Target, a dihydrodipicolinate synthetase family protein from the Klebsiella/Raoultella group: MFTGLCAFPLTPLHQQHLDEKAFIRILSRLTDTGVDSLGILGSTGSYAYLSREQRKRVVQVAKAHVGSIPMMVGVGAIATSEVLRLVEDAQQAGADALLLPMMSYQPLSAEEIFAFYEEVCRHVSVPVCLYDNPRTTHVTLADELQGRIAALPAIGLD

Starting design, a 64-residue minibinder: MTLEEKIKIVREAMKRNPKIVRAIIHLESDDEDDDSFKIYVTDEDGDELEYDDDEDLLELLNFR

Predicted structure:
């Protein structure tokens, strides 16, 4: 569970690549303000612009510049197999928690969606913060399914 | 207001109202002279409210 004041910088790009200088500058501004945590790649639109390797680099740069402030990393993707790869990369880069959208992953059935979230939880060693952002999700999941996913042991909703 | 001033207001509001359990600040620009943002505030019941301009931000200080 992440409480307190969290800041989510956007991921600055120059010619479709991470603008590391700009990113480090905004991270420094945010860390200087004393926020309780930072969300990296947490904005819905950021993963649509970046490859897996670019996302890995973003996390590496952020980890090197956030000091002791807890770093949450977005691992959402359209394909469930990509989510699992991003989970591995973010943890290896030092994420203190993962941000994962609660979404339908069509054409998967409700049972298949739940099983996917179960599998994510088996592959994490840090809390998973679920979120529902209509800008990035394709459909709203049924309330019963959302409740089952939120009950999984790795979920840090509170 | 600067980013730093906005964050200070959010911290004061959270200090005044312990029912605010989380505030998320989304920076909307990487431009150093554009401090556009959206703030999402979550209370102890899990309800989320959005604040996205300076006037709305000042009202956060009076959050019940």
């Amino acid at each position: 569970m992440f409480t307190g004041l969290c800041a989510f910088p956007l991921t600055p790009l120059h010619q479709q690549h991470l603008d590391e200088k700009a990113f480090i500058r905004i991270l420094s501004r945010l860390t200087d303000t004393g926020v309780d945590s930072l969300g990296i790649l947490g904005s819905t639109g950021s993963y649509a612009y970046l490859s897996r390797e670019q996302r890995k680099r973003v996390v590496q740069v952020a980890k090197a510049h956030v000091g002791s402030i807890p770093m949450m990393v977005g691992v959402g993707a359209i394909a469930t197999s990509e989510v699992l790869r991003l989970v591995e990369d973010a943890q290896q880069a030092g994420a203190d928690a993962l941000l994962l959208p609660m979404m339908s992953y069509q054409p998967l059935s409700a049972e298949e969606i739940f099983a996917f979230y179960e599998e994510v939880c088996r592959h994490v060693s840090v809390p998973v913060c679920l979120y529902d952002n209509p800008r990035t999700t394709h459909v709203t999941l049924a309330d019963e399914l959302q409740g089952r996913i939120a009950a999984l042991p790795a979920i840090g909703l509170d | 207001m600067t980013l730093e001033e906005k964050i200070k207001i959010v911290r004061e509001a959270m200090k005044r109202n312990p029912k605010i359990v989380r505030a998320i600040i989304h920076l909307e620009s990487d431009d150093e002279d554009d401090d556009s943002f959206k703030i999402y505030v979550t209370d102890e019941d899990g309800d989320e409210l959005e604040y996205d301009d300076d006037e709305d931000l000042l009202e956060l200080l009076n959050f019940r």

The site centred on a target strand running from Leu5 to Pro9, its flanking loops, and a helix bearing Arg25, Arg29, Leu30 and Thr33. The binder's first strand paired with the target's through backbone hydrogen bonds, its first helix lay against target Leu5, Thr33 and Val35, and an acidic binder loop faced the two arginines. All structures and binding outcomes here are computed predictions, with no measurements behind them.

## Round 1: Positions 11, 27 and 28

Binder mutations Arg11Gln, Leu27Val and Glu28Pro were a probable wash for binding and were not kept. Gln11 traded arginine's salt bridge with target Asp36 for hydrogen bonds to the backbone of target Thr33 and Gly34. Val27 left target Pro9 and Leu30 but added a backbone hydrogen bond to Leu10, extending the strand pairing. Gains and losses may have cancelled.

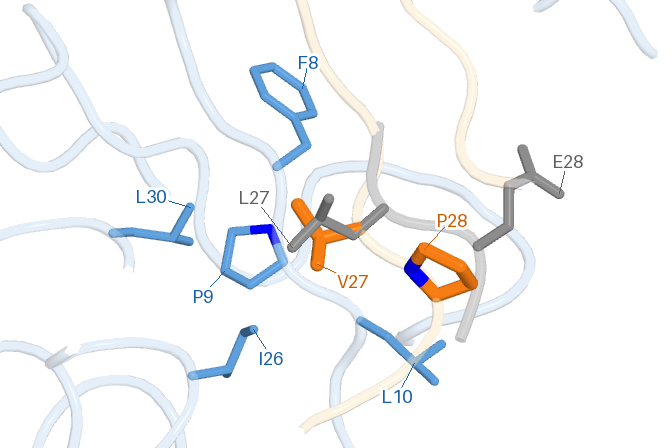
Leu27Val and Glu28Pro near target Phe8, Pro9, Leu10, Ile26 and Leu30, with old side chains gray, new ones orange and target residues blue. These views use one predicted model apiece and draw its polar contacts as dashes; the text goes by what most predictions agree on, which may be fewer bonds.

## Round 2: Positions 14, 30 and 38

In the Met14Gln, Asp30Ala and Lys38Glu variant, the binder's predicted hold was weaker than the starting design's. Gln14 hydrogen-bonded to the backbone of target Gly4 but lost methionine's contact with Leu5. Ala30 moved from target Leu10 and Pro12 to Ile26, while Glu38 only grazed Arg135. Binder Leu27 also lost its packing, so no single cause stood out. The variant was dropped.

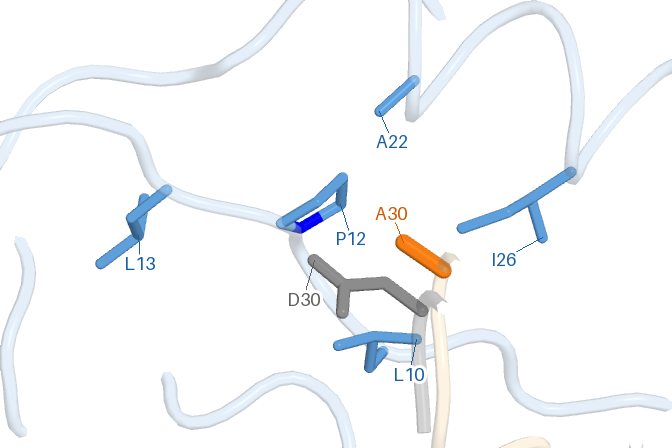
Asp30Ala with target Leu10, Pro12, Leu13, Ala22 and Ile26.

## Round 3: Positions 3, 14 and 22

For Leu3Gln, Met14Phe and Arg22Tyr, the computed verdict was inconsequential, and the starting design stayed. Tyr22 settled against target Phe2, Thr3 and Cys6, where arginine had made little contact. Gln3 hydrogen-bonded to target Arg29 instead of packing against it. Possibly offsetting this, Phe14 lost target Leu5, and binder Glu4 lost its salt bridge with Arg29.

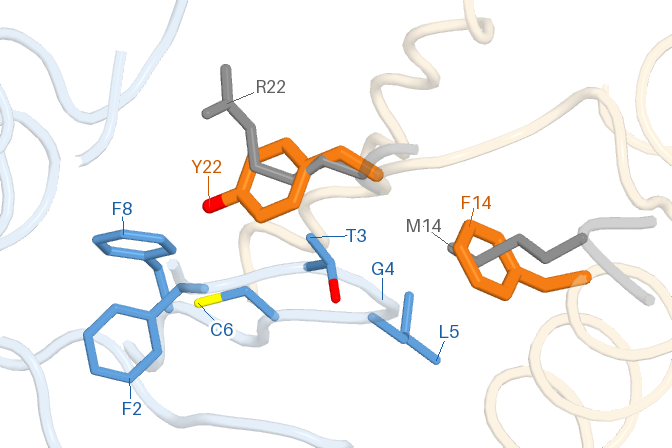
Arg22Tyr and Met14Phe beside the target stretch from Phe2 to Cys6, and Phe8.

## Round 4: Positions 11 and 22

There was reason to expect that Arg11Lys with Arg22His weakened binding, and neither was retained. Lysine kept the positive charge and the packing on target Leu5, but bonded to the Gly34 backbone instead of pairing with Asp36. His22, like arginine, merely brushed the target. The missing salt bridge was an incomplete explanation, since round 1 had lost it without net cost.

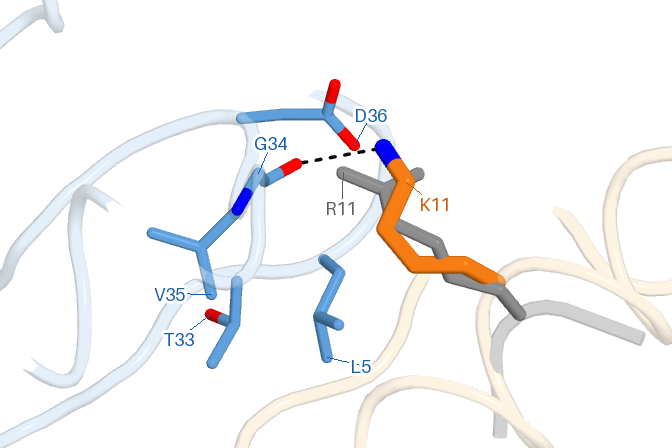
Arg11Lys among target Leu5, Thr33, Gly34, Val35 and Asp36.

## Round 5: Positions 14 and 29

With Met14Tyr and Ser29Asn, affinity was predicted to decrease, so the starting design remained. Tyr14 lay against target Gly4 but no longer Leu5, and binder Val10 also lost Leu5. Asn29 scarcely reached target Leu10, much like serine, while binder Asp30 came away from Leu10 and Pro12. Thinner packing in both places may have contributed.

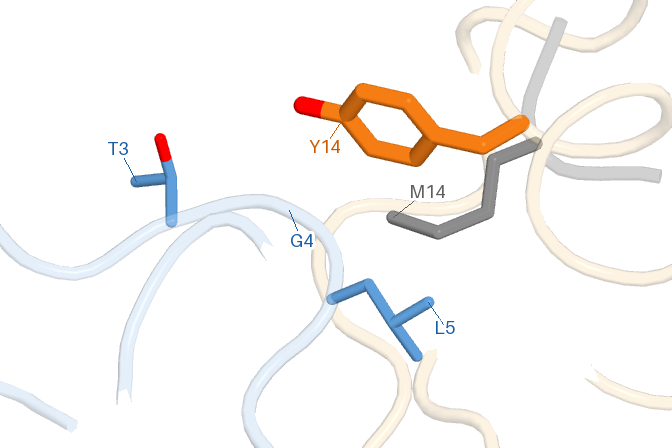
Met14Tyr next to target Thr3, Gly4 and Leu5.

## Round 6: Positions 7 and 25

Ile7Val with Ile25Leu was a probable impairment to binding and was discarded. The shorter Val7 kept target Thr33 but exchanged Val35 for Leu5. Leu25 preserved the strand's backbone hydrogen bonds while its side chain shifted from target Leu5 to Ala7. Even these conservative swaps rearranged the hydrophobic packing, and binder Glu32 lost its salt bridge with target Arg25.

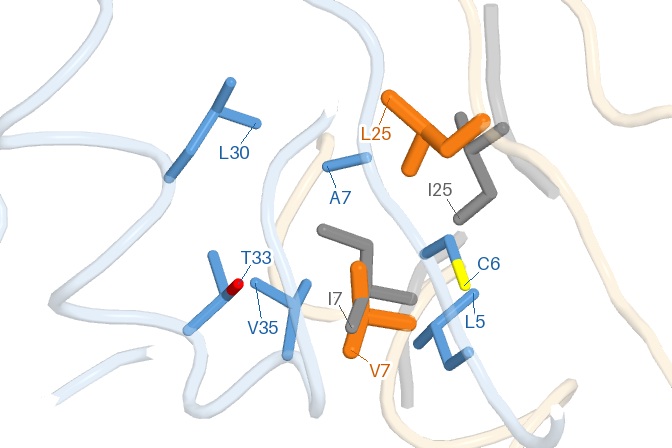
Ile25Leu and Ile7Val around target Leu5, Ala7, Leu30, Thr33 and Val35.

## Round 7: Positions 29 and 30

The Ser29Ile and Asp30Phe variant had a weaker modelled grip and was set aside. Ile29 remained at the fringe of target Leu10. Phe30 found no stable contact where aspartate had rested on target Leu10 and Pro12, and the neighbouring salt bridge to Arg25 disappeared. The extra hydrophobic bulk apparently found no pocket to fill.

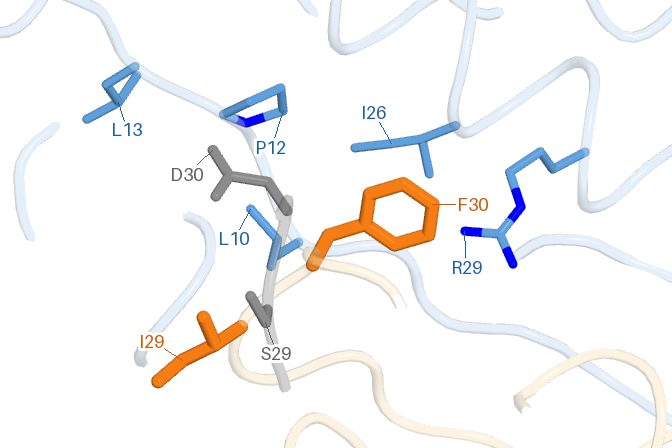
Asp30Phe and Ser29Ile near target Leu10, Pro12, Leu13, Ile26 and Arg29.

## Round 8: Positions 24, 27 and 30

Ile24Glu, Leu27Val and Asp30Ala together were predicted to be beneficial, and this variant became the best design so far. Glu24 still packed against target Phe8, and binder His26 gained a hydrogen bond to target Thr44. Val27 added the backbone bond to target Leu10 while retaining Leu30, and Ala30 touched its surroundings only lightly. Longer strand pairing plausibly helped, but Val27 and Ala30 had each appeared earlier without a gain, so the credit belonged to the combination.

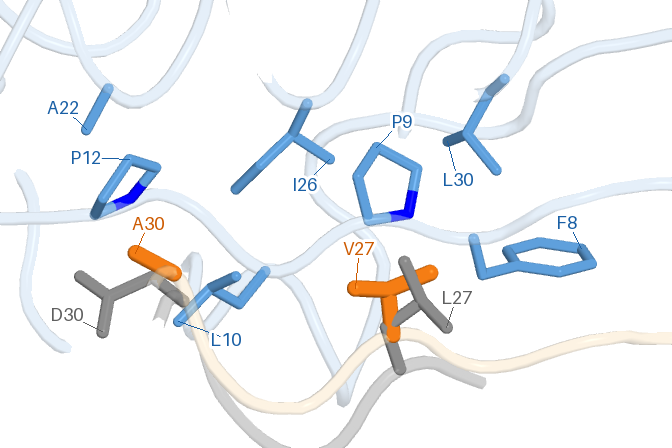
Leu27Val and Asp30Ala with target Phe8, Pro9, Leu10, Pro12, Ala22, Ile26 and Leu30.

## Round 9: Positions 4, 14 and 24

Glu4Asp, Met14Tyr and Glu24Phe were expected to make binding far weaker than in the round 8 design, which stayed. Asp4, one carbon shorter than glutamate, lost the salt bridge to target Arg29 and lay against Thr33. Tyr14 contacted target Gly4 as methionine had. Phe24 kept target Phe8 and added Tyr131, Asp132 and Pro134. The contacts did not account for so large a drop.

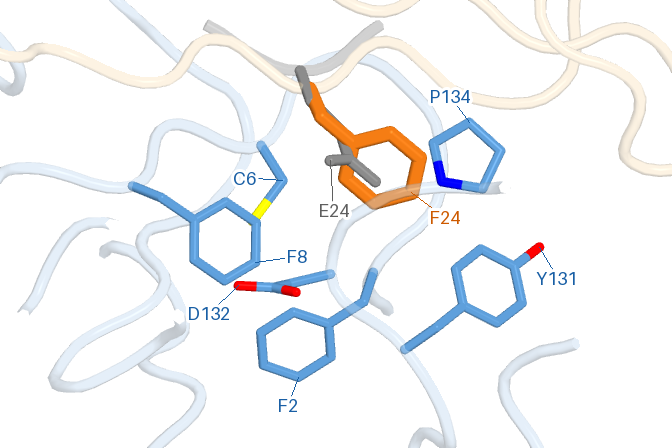
Glu24Phe among target Phe2, Cys6, Phe8, Tyr131, Asp132 and Pro134.

## Round 10: Positions 11 and 25

Given Arg11Gln and Ile25Leu, predicted affinity stayed put, and neither was adopted. Gln11 gave up target Leu5, Gly34 and Asp36 for a hydrogen bond to the Thr33 backbone. Leu25 also left target Leu5 but maintained the strand pairing. Binder Val10 and Ile7 picked up target Leu5 and Val35 respectively, perhaps compensating.

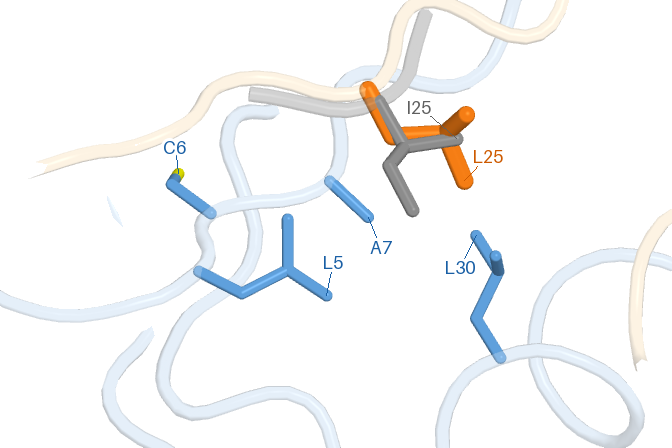
Ile25Leu beside target Leu5, Cys6, Ala7 and Leu30.

## Round 11: Positions 11, 25 and 47

Arg11Gln and Ile25Leu, now joined by Asp47Glu, were a probable wash against the round 8 design, which remained in place. Contacts resembled the previous round's, except that Leu25 reached target Ala7. Binder position 47 had no lasting target contact with either acid, consistent with Asp47Glu making no evident difference.

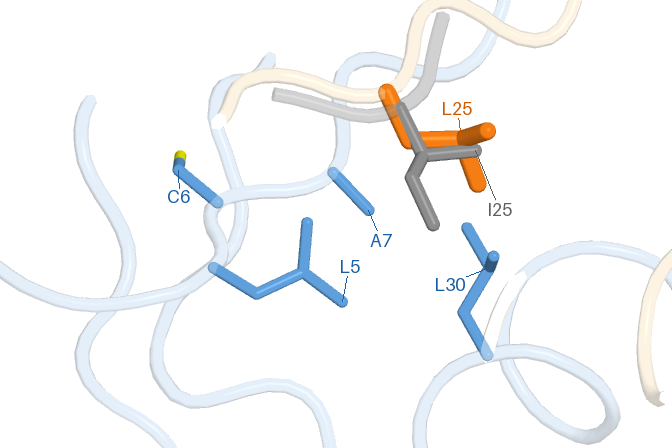
Ile25Leu in this variant, with target Leu5, Cys6, Ala7 and Leu30.

## Round 12: Positions 11 and 24

In the Arg11Tyr and Glu24Gln variant, the computed hold on the target was essentially unchanged, and the mutations were not carried forward. Tyr11 kept target Leu5 and replaced the Asp36 salt bridge with packing and hydrogen bonds to that residue. Gln24 stayed on target Phe8 and bonded to Tyr131, while binder Val21 lost its backbone bond to target Gly4. Neither position appeared to need a charge.

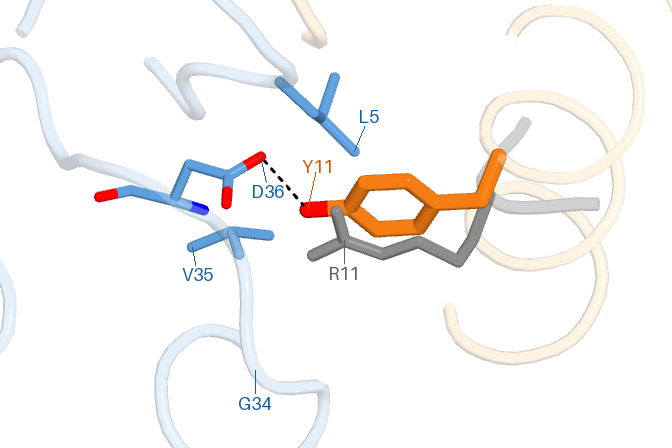
Arg11Tyr against target Leu5, Gly34, Val35 and Asp36.

## Round 13: Positions 4 and 14

The predicted effect of Glu4Asp with Met14Asp was detrimental, and both were discarded. Asp4 again failed to pair with target Arg29. Asp14 lost methionine's contact with target Gly4 and found no replacement. Both side chains were probably too short for their partners, and a carboxylate offers no hydrogen to a backbone carbonyl.

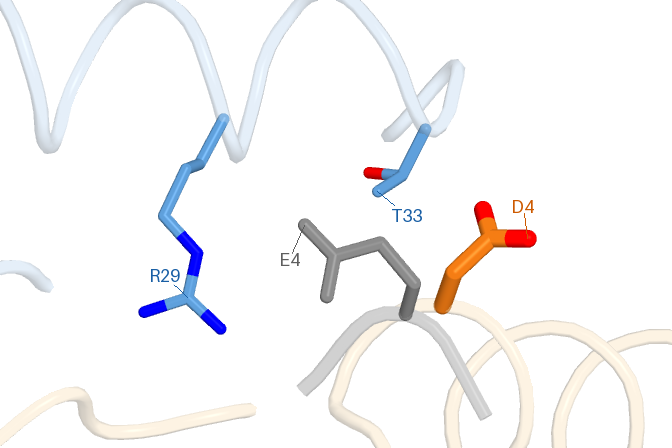
Glu4Asp near target Arg29 and Thr33.

## Round 14: Positions 11 and 24

There was reason to expect weaker binding from Arg11Lys with Glu24Tyr, so the round 8 design stood. Lys11 retained target Leu5 and Gly34 but again missed Asp36. Tyr24 packed on target Cys6 as well as Phe8, while binder His26 lost target Thr44. As in round 9, a ring at position 24 added contact without a predicted benefit, though its own effect was not isolated.

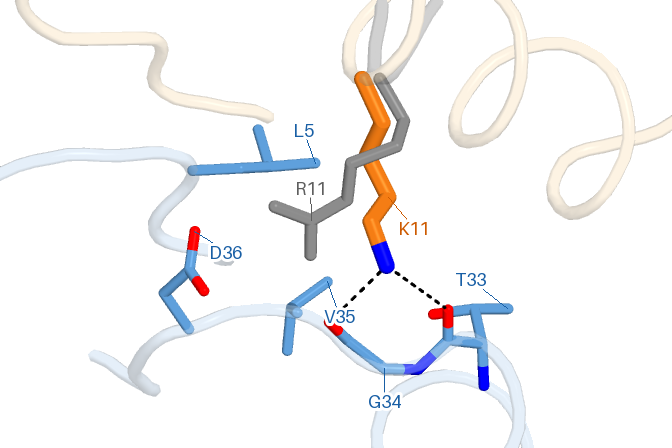
Arg11Lys in this variant, with target Leu5, Thr33, Gly34, Val35 and Asp36.

## Round 15: Positions 3 and 24

With Leu3Asn and Glu24Val, affinity was expected to decrease, and the pair was dropped. Leucine had packed against target Arg29 and Leu30, whereas the polar Asn3 hardly reached Arg29, and binder Glu4 lost its salt bridge there. Val24 kept target Phe8, but binder His26 did not. Looser contact at both patches may explain the decline.

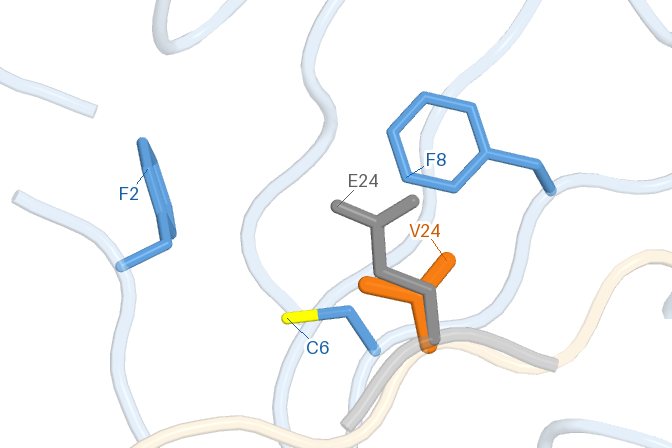
Glu24Val beside target Phe2, Cys6 and Phe8.

## Round 16: Positions 11 and 14

Arg11Phe with Met14Gln was a probable improvement in binding, and both were kept. Phe11 gave up arginine's polar bonds and packed on target Leu5 and Gly34. Gln14 kept the contact with target Gly4 and added a hydrogen bond to its backbone, which glycine leaves accessible. Binder Ile7, Val10 and Ile25 gained packing on target Val35, Leu5 and Ala7 respectively. A fuller hydrophobic cluster with a polar edge plausibly helped, although Gln14 had not been enough in round 2.

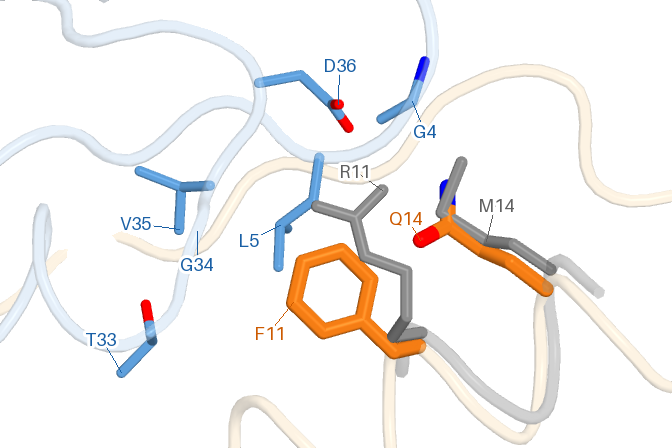
Arg11Phe and Met14Gln with target Gly4, Leu5, Thr33, Gly34, Val35 and Asp36.

## The resulting design

The round 16 design was the best overall, with a confidently modelled interface and far better predicted binding than the start. It carried Arg11Phe, Met14Gln, Ile24Glu, Leu27Val and Asp30Ala.

Final sequence: MTLEEKIKIVFEAQKRNPKIVRAEIHVESADEDDDSFKIYVTDEDGDELEYDDDEDLLELLNFR

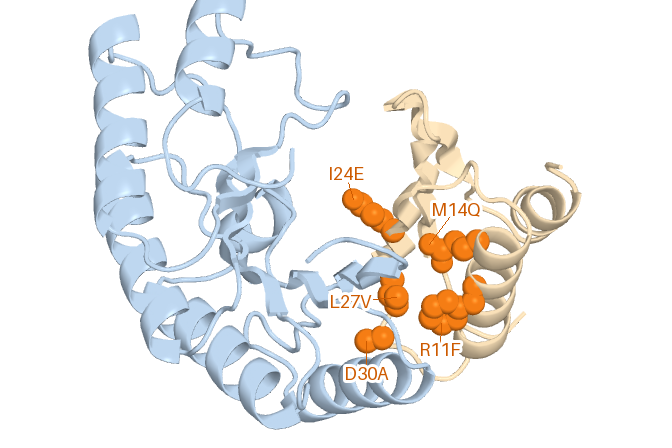
The whole final complex, with the target pale blue, the binder pale orange and side chains that differ from the start as orange spheres.

## What the target wants

The predictions favored a binder strand whose Ala23, Ile25 and Val27 paired with the target backbone from Gly4 to Leu10. Beside it, they favored hydrophobic side chains at binder positions 7, 10, 11 and 25 around target Leu5, with glutamine at 14 bonding to Gly4. A salt bridge to target Asp36 was dispensable.

Along the target helix, the favored arrangement had binder Leu3 against Arg29 and Leu30, binder Glu4 and Asp35 paired with Arg29, and binder Glu32 paired with Arg25. Binder position 24, over target Phe8, did best with glutamate or glutamine, and position 30 accommodated a small alanine.

The predictions argued against binder variants with aspartate at 4 or 14, lysine at 11, tyrosine at 14, an aromatic ring or valine at 24, phenylalanine at 30, or asparagine at 3. Each was tried only alongside other mutations, so these cautions are inferences about combinations.